Mutations in a minibinder against Marinobacter thioredoxin

The target was thioredoxin from Marinobacter, with the sequence: MVYKYWMGASCGVCQAIKTRLETLANEEFPKLMTAYIDCQEAAGSLCAAQGIFSLPVVQLWYEGQRFAEFARVFSIGDARSALVRPYGLMTQK

The starting design was a 90-residue minibinder: MILDRLEQFIRDAGLADETAEPGPWRPVSIGEYRLRRRVDERGRFDAVLARGSASIEVNLAIEEGGTVSDAAERAIRFMLRLYAEADAAQ

This is the structural model for those sequences.
Amino acid sequence: MVYKYWMGASCGVCQAIKTRLETLANEEFPKLMTAYIDCQEAAGSLCAAQGIFSLPVVQLWYEGQRFAEFARVFSIGDARSALVRPYGLMTQK
Amino acid sequence: MILDRLEQFIRDAGLADETAEPGPWRPVSIGEYRLRRRVDERGRFDAVLARGSASIEVNLAIEEGGTVSDAAERAIRFMLRLYAEADAAQ
Repeated sequence: MVYKYWMGASCGVCQAIKTRLETLANEEFPKLMTAYIDCQEAAGSLCAAQGIFSLPVVQLWYEGQRFAEFARVFSIGDARSALVRPYGLMTQK
Repeated sequence: MILDRLEQFIRDAGLADETAEPGPWRPVSIGEYRLRRRVDERGRFDAVLARGSASIEVNLAIEEGGTVSDAAERAIRFMLRLYAEADAAQ
């Protein structure tokens, strides 16, 4: 399971959100692979190539399939709520 | 080819010999890429791959029965793929 966070210099709050997402992942979802993608600017090819044209964006992926996405206005609680059930199923062994 | 570059990248970065002990960030430059990586205090592999003004950071657990080198390969492959997809879209 992969958690992707798309960020950049045009997003003033992105670093604060990144820090809170890091804390969430470390404390509650330790088996999650986390990726933080700094596109620097909206014209940055990393974001554009993935269809990301506004920041911030959080995406949740499992086995190559995106199952959740939050853009612009969302809470850490929204991200947490989307992770609980899929993460629980992934870690049942 | 991205796969050929991955193996060469791993060799040039010395990731096959990476220690599992927590430590400071260790930088290396390979062509246009600037990689820094470490094992953090939680025992997870942590890597940042920068190119130009963009950067990708990946953090992942080292799997039970796996090695730091396995985690490094997964991380580097993920980051190089994102850059390759961006290049292909241009």

All structures and binding effects described here were predicted by computation, and none was measured in the laboratory.

The first mutant, p.Phe78Leu in the binder's second helix, ranked about level with the starting design, which remained the template, the best design so far. Phe78 had lain across target Val2, Lys4, Met33 and Ala35, whereas leucine reached only Met33. The ring's wider coverage was apparently dispensable as long as a hydrophobic side chain remained.

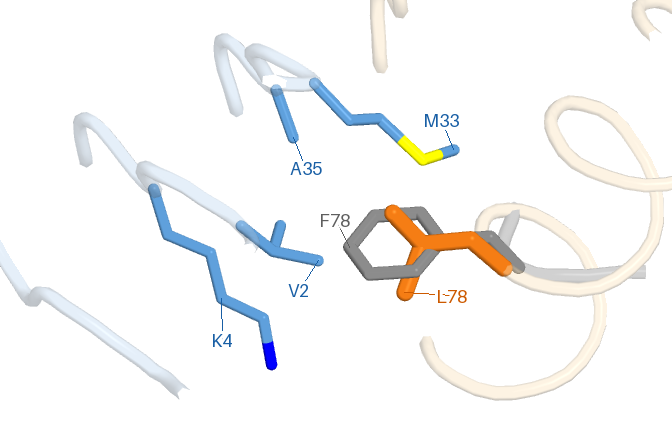
Binder p.Phe78Leu, with the old side chain in gray, the new one in orange, and target Val2, Lys4, Met33 and Ala35 in blue. These views use one predicted model apiece and draw its polar contacts as dashes; a bond that most other predictions lack is treated as absent in the text.

The mutant p.Ile56Leu + p.Phe78Gln + p.Ala89Asn was strongly disfavored by the calculation. In the binder's fourth strand, Leu56 still touched target Ile37 and Leu46. In the second helix, Gln78 kept only target Met33 of its old partners and hydrogen-bonded to target Tyr5, while Asn89 added a hydrogen bond to the backbone of target Ala49. Elsewhere, binder Leu82 left target Ile37, and binder Glu85 lost its hydrogen bond to target Gln50. The new polar groups may have unsettled the helix, but no mutation could be blamed individually.

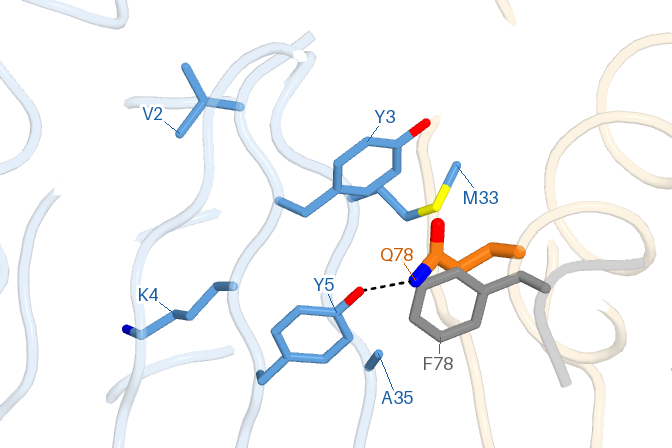
Binder p.Phe78Gln with target Val2, Tyr3, Lys4, Tyr5, Met33 and Ala35.

With p.Ala86Leu, the design was expected to be a weaker binder. Ala86, in the second helix, had sat against target Leu46, and leucine reached target Gln50 as well. However, binder Ile56, Glu85 and Ala89 lost their respective contacts with target Leu46, Gln50 and Ala49. The larger side chain probably propped apart surfaces that alanine had allowed to meet.

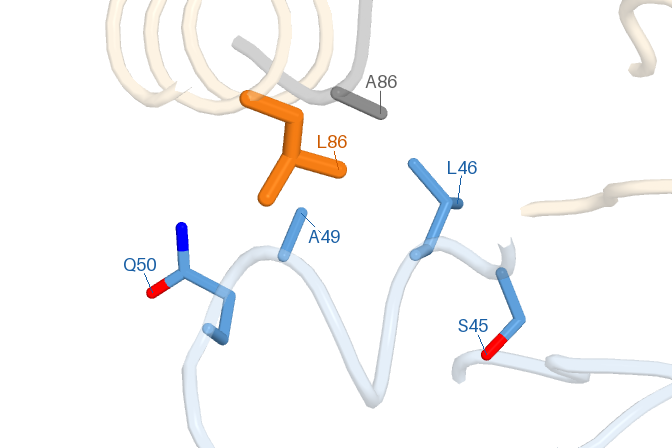
Binder p.Ala86Leu with target Ser45, Leu46, Ala49 and Gln50.

The predicted effect of p.Arg44Tyr + p.Asn59Asp + p.Arg74Glu was neutral. In the binder's third strand, Arg44 had hydrogen-bonded to the backbone of target Pro30 and Leu32; tyrosine kept the bond to Pro30 and rested against that residue. Binder Asp59 preserved the fourth strand's backbone pairing with target Thr34, and Glu74 in the second helix met target Met33, which arginine had only grazed. These exchanges brought no net gain and were not carried forward.

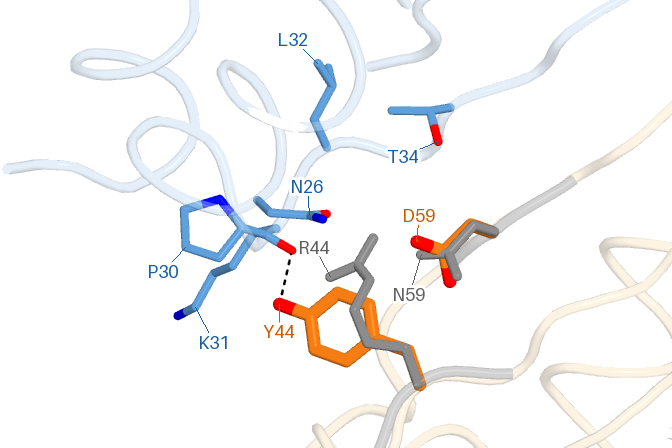
Binder p.Asn59Asp and p.Arg44Tyr with target Asn26, Pro30, Lys31, Leu32 and Thr34.

The loop mutation p.Ser53Ala left the ranking essentially unchanged. Alanine lay against target Gln40 as serine had, suggesting that the hydroxyl contributed little in this template.

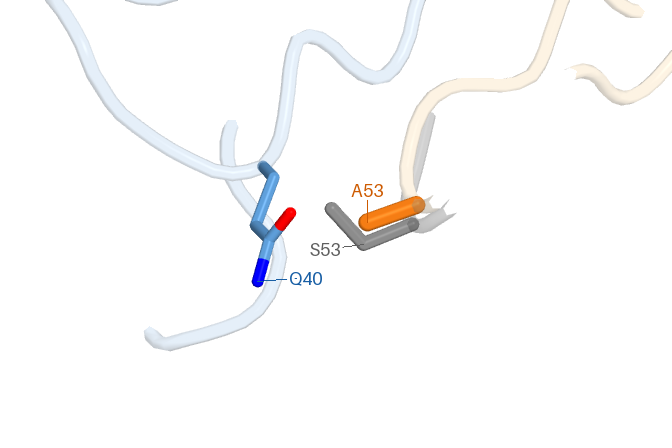
Binder p.Ser53Ala with target Gln40.

In another binder loop, p.Arg42Tyr was neither favored nor disfavored. Tyrosine took over the contact with target Asn26, so a positive charge did not seem necessary there. Binder Val58 lost touch with target Ala35 at no evident cost.

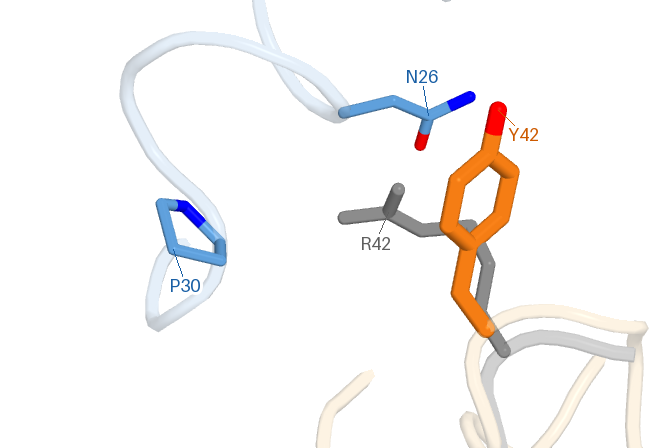
Binder p.Arg42Tyr with target Asn26 and Pro30.

The mutant p.Ser53Gln + p.Ile56Trp + p.Asn59Tyr was much less likely to bind, by the model. Binder Trp56 kept target Ile37 but exchanged Leu46 for Ala35, a contact that binder Val58 lost. The hydrogen bond from binder Glu85 to target Gln50 also disappeared. Binder Gln53 only brushed target Gln40, while Tyr59 kept the backbone pairing with target Thr34 and reached target Glu22. A bulky indole in the space of an isoleucine was a plausible cause, although it was not tested alone.

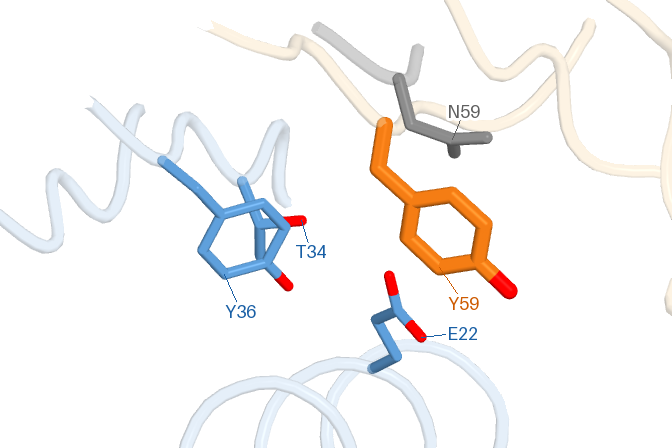
Binder p.Asn59Tyr with target Glu22, Thr34 and Tyr36.

The combination p.Asp17Glu + p.Ser53Gly + p.Leu60Met ranked alongside the template. Binder loop position 17 had no lasting contact with the target in either form, and Gly53 largely gave up target Gln40. In the fourth strand, Met60 replaced leucine against target Met33, an exchange that conserved the hydrophobic character of the contact.

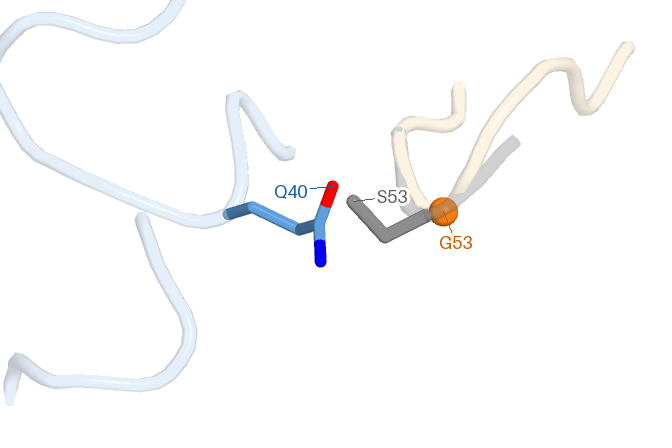
Binder p.Ser53Gly with target Gln40.

The calculation was indifferent to p.Tyr83Val in the second helix. Tyrosine had leaned on target Leu46, which the shorter valine scarcely reached. Binder Ile56 and Ala86 also covered that leucine, which may explain why the ring could be spared.

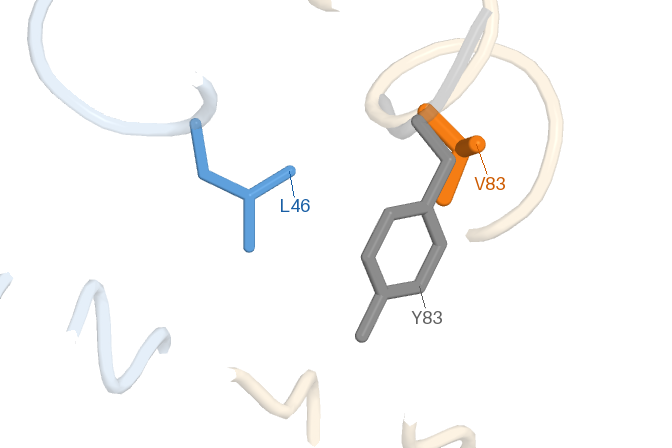
Binder p.Tyr83Val with target Leu46.

For p.Ile56Tyr + p.Arg74Gln + p.Tyr83Phe, the predicted effect was negative. Binder Tyr56 held target Ile37 but not Leu46, and neither Gln74 nor Phe83 stayed in touch with the target. The backbone hydrogen bond between binder Ser55 and target Asp38 was lost, as were the contacts of binder Leu82 with target Ile37 and of binder Glu85 with target Gln50. Since position 83 had tolerated valine and Arg74 had hardly reached the target, the ring at 56 was the likeliest, though unproven, cause.

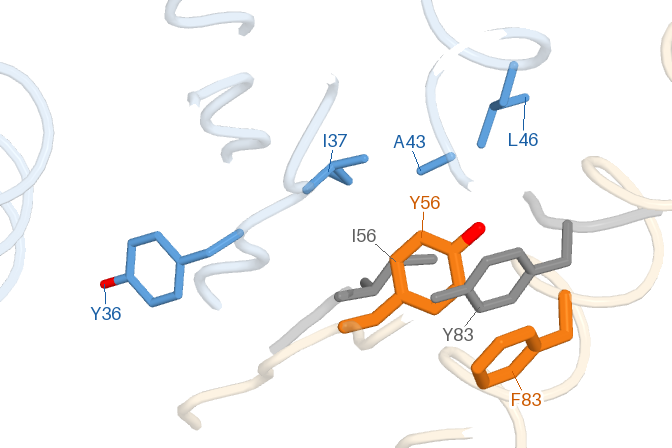
Binder p.Ile56Tyr and p.Tyr83Phe with target Tyr36, Ile37, Ala43 and Leu46.

The mutant p.Ser53Asp was expected to bind about as well as the template. Aspartate kept the contact with target Gln40 but brought a negative charge close to target Glu41. Any repulsion was apparently small, perhaps because a loop can adjust and water can screen the charges.

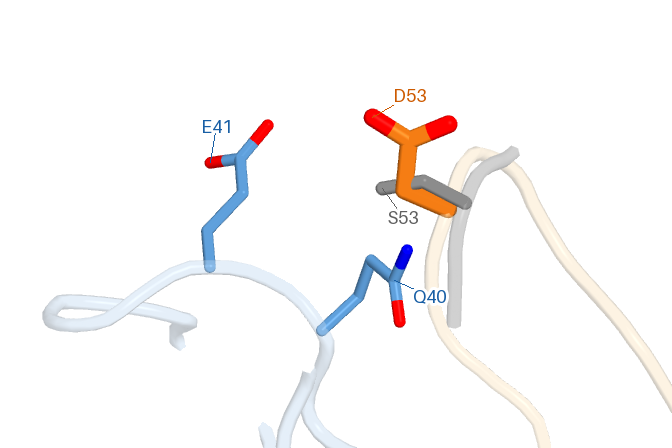
Binder p.Ser53Asp with target Gln40 and Glu41.

The mutant p.Glu57Gln + p.Asn59Lys + p.Ala61Pro, all in the fourth strand, was favored by the calculation and became the template. Binder Glu57 had formed a salt bridge with target Lys18 while lying near the like charge of target Glu22. Neutral Gln57 hydrogen-bonded to Lys18, and binder Lys59 formed a salt bridge with Glu22, with the backbone pairing to target Tyr36 and Thr34 intact. Binder Ala61 had only skimmed target Pro30, whereas proline settled against target Lys31. Binder Arg44 also switched from the backbone of target Pro30 and Leu32 to a hydrogen bond with Asn26. Better charge matching around target Glu22 was a reasonable explanation, but the three contributions were not separated.

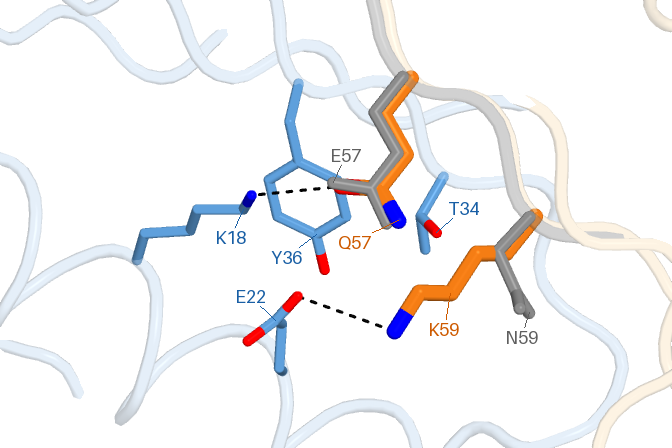
Binder p.Glu57Gln and p.Asn59Lys with target Lys18, Glu22, Thr34 and Tyr36.

Against this new template, p.Ala54Val + p.Val58Leu + p.Tyr83Asn ranked far worse. In the fourth strand, Val54 made firmer contact with target Leu46 than alanine had, and Leu58 reached target Ala35 in addition to Met33. Binder Asn83, however, fell away from the target. Binder Ile56 also lost target Leu46, binder Ala86 lost target Ser45, and binder Ser53 lost a hydrogen bond to target Gln40. The enlarged strand residues may have crowded the interface, or polar asparagine may have suited the hydrophobic patch poorly.

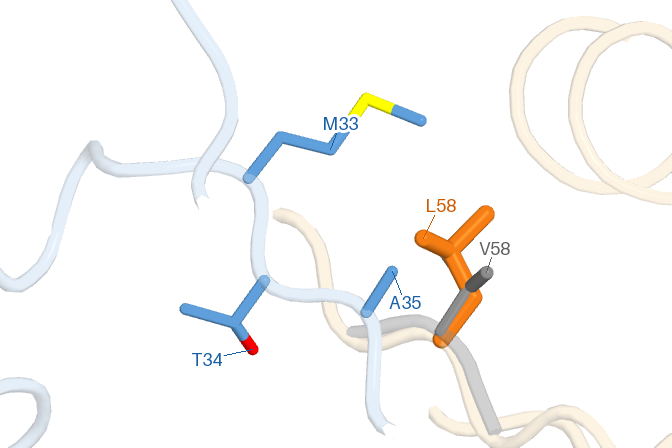
Binder p.Val58Leu with target Met33, Thr34 and Ala35.

Tried alone, p.Arg44Tyr had no appreciable predicted effect. Arginine's hydrogen bond to target Asn26 gave way to a tyrosine that lay against target Pro30 and bonded to its backbone. The two arrangements seemed interchangeable, and the template kept arginine.

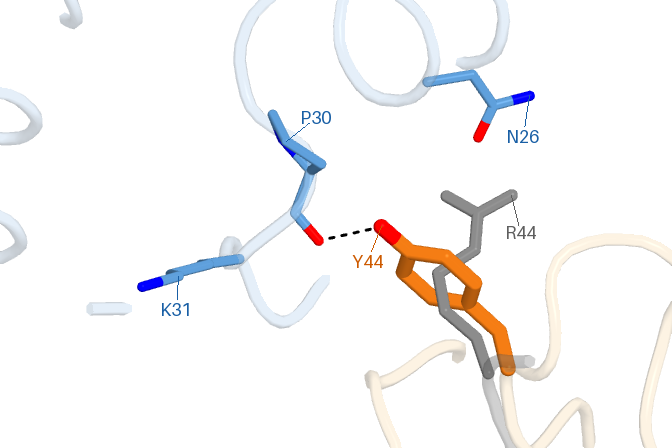
Binder p.Arg44Tyr with target Asn26, Pro30 and Lys31.

The charge reversal p.Glu85Arg in the second helix left the design about as likely to bind, by the model. The hydrogen bond to target Gln50 disappeared, and arginine made only glancing contact with target Ala49 and Gln50. Loss of the same bond in earlier disfavored mutants was therefore probably a symptom of poor fit more than its cause.

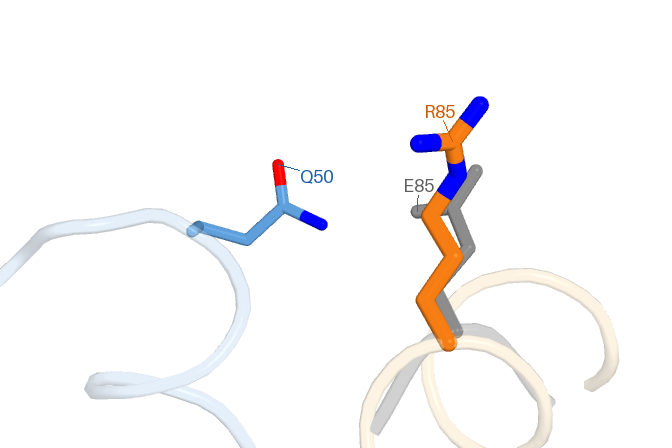
Binder p.Glu85Arg with target Gln50.

The calculation disfavored p.Arg42Pro. Binder Arg42 had rested against target Asn26 and hydrogen-bonded to its backbone, whereas proline made no persistent contact. Tyrosine had kept a contact there and been neutral in the earlier template, so the loop may need a side chain that reaches Asn26. Proline's constrained backbone could also have reshaped the loop.

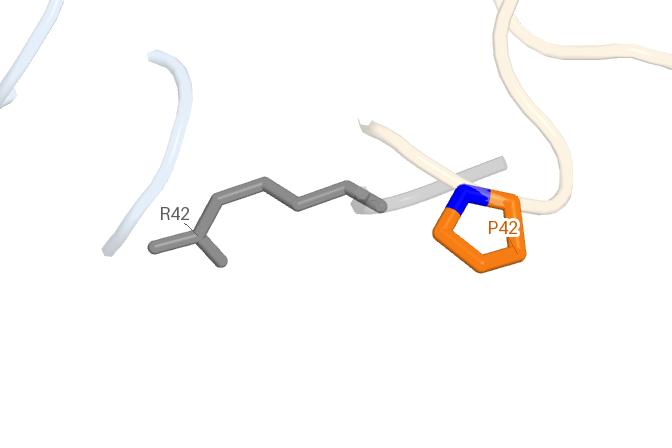
Binder p.Arg42Pro, with the old binder superimposed on the new pose and no target residue near enough to be drawn.

The mutant p.Ser55His + p.Ile56Arg + p.Leu60Trp was expected to be a much weaker binder. Binder His55 kept the backbone pairing with target Asp38, and Trp60 stayed on target Met33. Binder Arg56 kept target Ile37 and gained a salt bridge and a hydrogen bond with Asp38, but left target Leu46. Binder Tyr83 also lost Leu46, though binder Leu82 gained it. Binder Ser53 parted from target Gln40, and binder Pro61 added target Leu32 and Met33. Placing a charge in a hydrophobic patch may have cost more than the new bonds returned, although the other two mutations could have contributed.

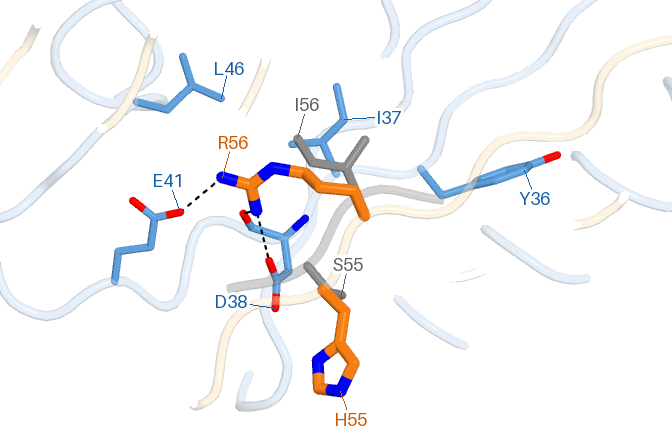
Binder p.Ile56Arg and p.Ser55His with target Tyr36, Ile37, Asp38, Glu41 and Leu46.

The mutant p.Leu60Val ranked better and replaced the template. Valine touched target Met33 as leucine had, while neighboring binder Pro61 gained contacts with target Leu32 and Met33. A smaller, beta-branched residue suits a strand and may have let its end lie closer to the target. The same Pro61 contacts had appeared in the strongly disfavored mutant containing Trp60, so they did not guarantee a gain by themselves.

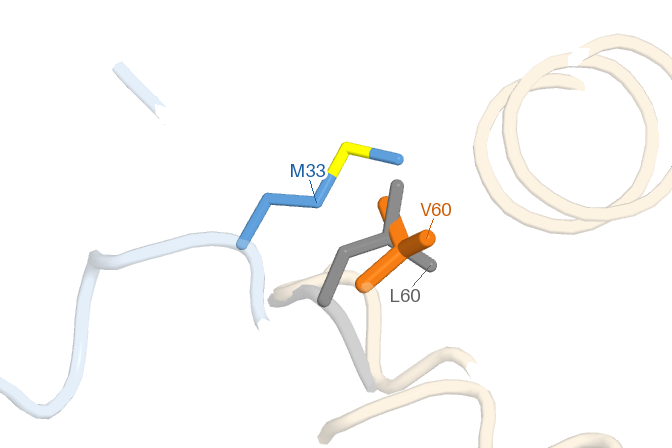
Binder p.Leu60Val with target Met33.

The best design overall carried p.Glu57Gln + p.Asn59Lys + p.Leu60Val + p.Ala61Pro. It ranked better than the starting design, and its interface was predicted with confidence. Its sequence was: MILDRLEQFIRDAGLADETAEPGPWRPVSIGEYRLRRRVDERGRFDAVLARGSASIQVKVPIEEGGTVSDAAERAIRFMLRLYAEADAAQ

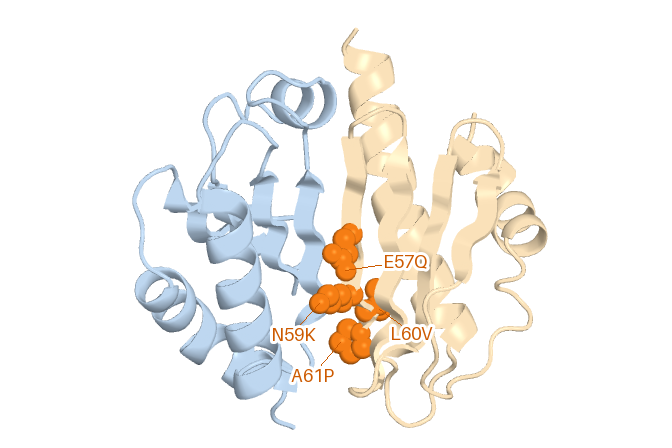
The whole final complex, with the target in pale blue, the binder in pale orange and the side chains that differ from the start as orange spheres.

Overall, the predictions favored a binder whose fourth strand paired, through the backbone of positions 55, 57 and 59, with target Asp38, Tyr36 and Thr34. Along that strand they favored, as a set, neutral polar Gln57 toward target Lys18, positive Lys59 toward target Glu22, and Pro61 beside target Lys31. Compact, hydrophobic Val60 against target Met33 was the only gain traced to a single mutation. The target's hydrophobic surface of Met33, Ala35, Ile37 and Leu46 was matched by binder Ile56 and Val58, hydrophobic helix residues at 78 and 82, and a small alanine at 86. Binder position 42 accepted arginine or tyrosine against target Asn26, and positions 44, 53, 83 and 85 tolerated the single mutations tried.

The predictions argued against leucine at binder position 86 and proline at 42. They also suggested keeping Ile56, since every mutant that replaced it ranked worse or far worse, although each carried other mutations. Polar residues at 78 and 83 and larger ones at 54 and 58 likewise appeared only in disfavored combinations, which made them choices to treat with caution.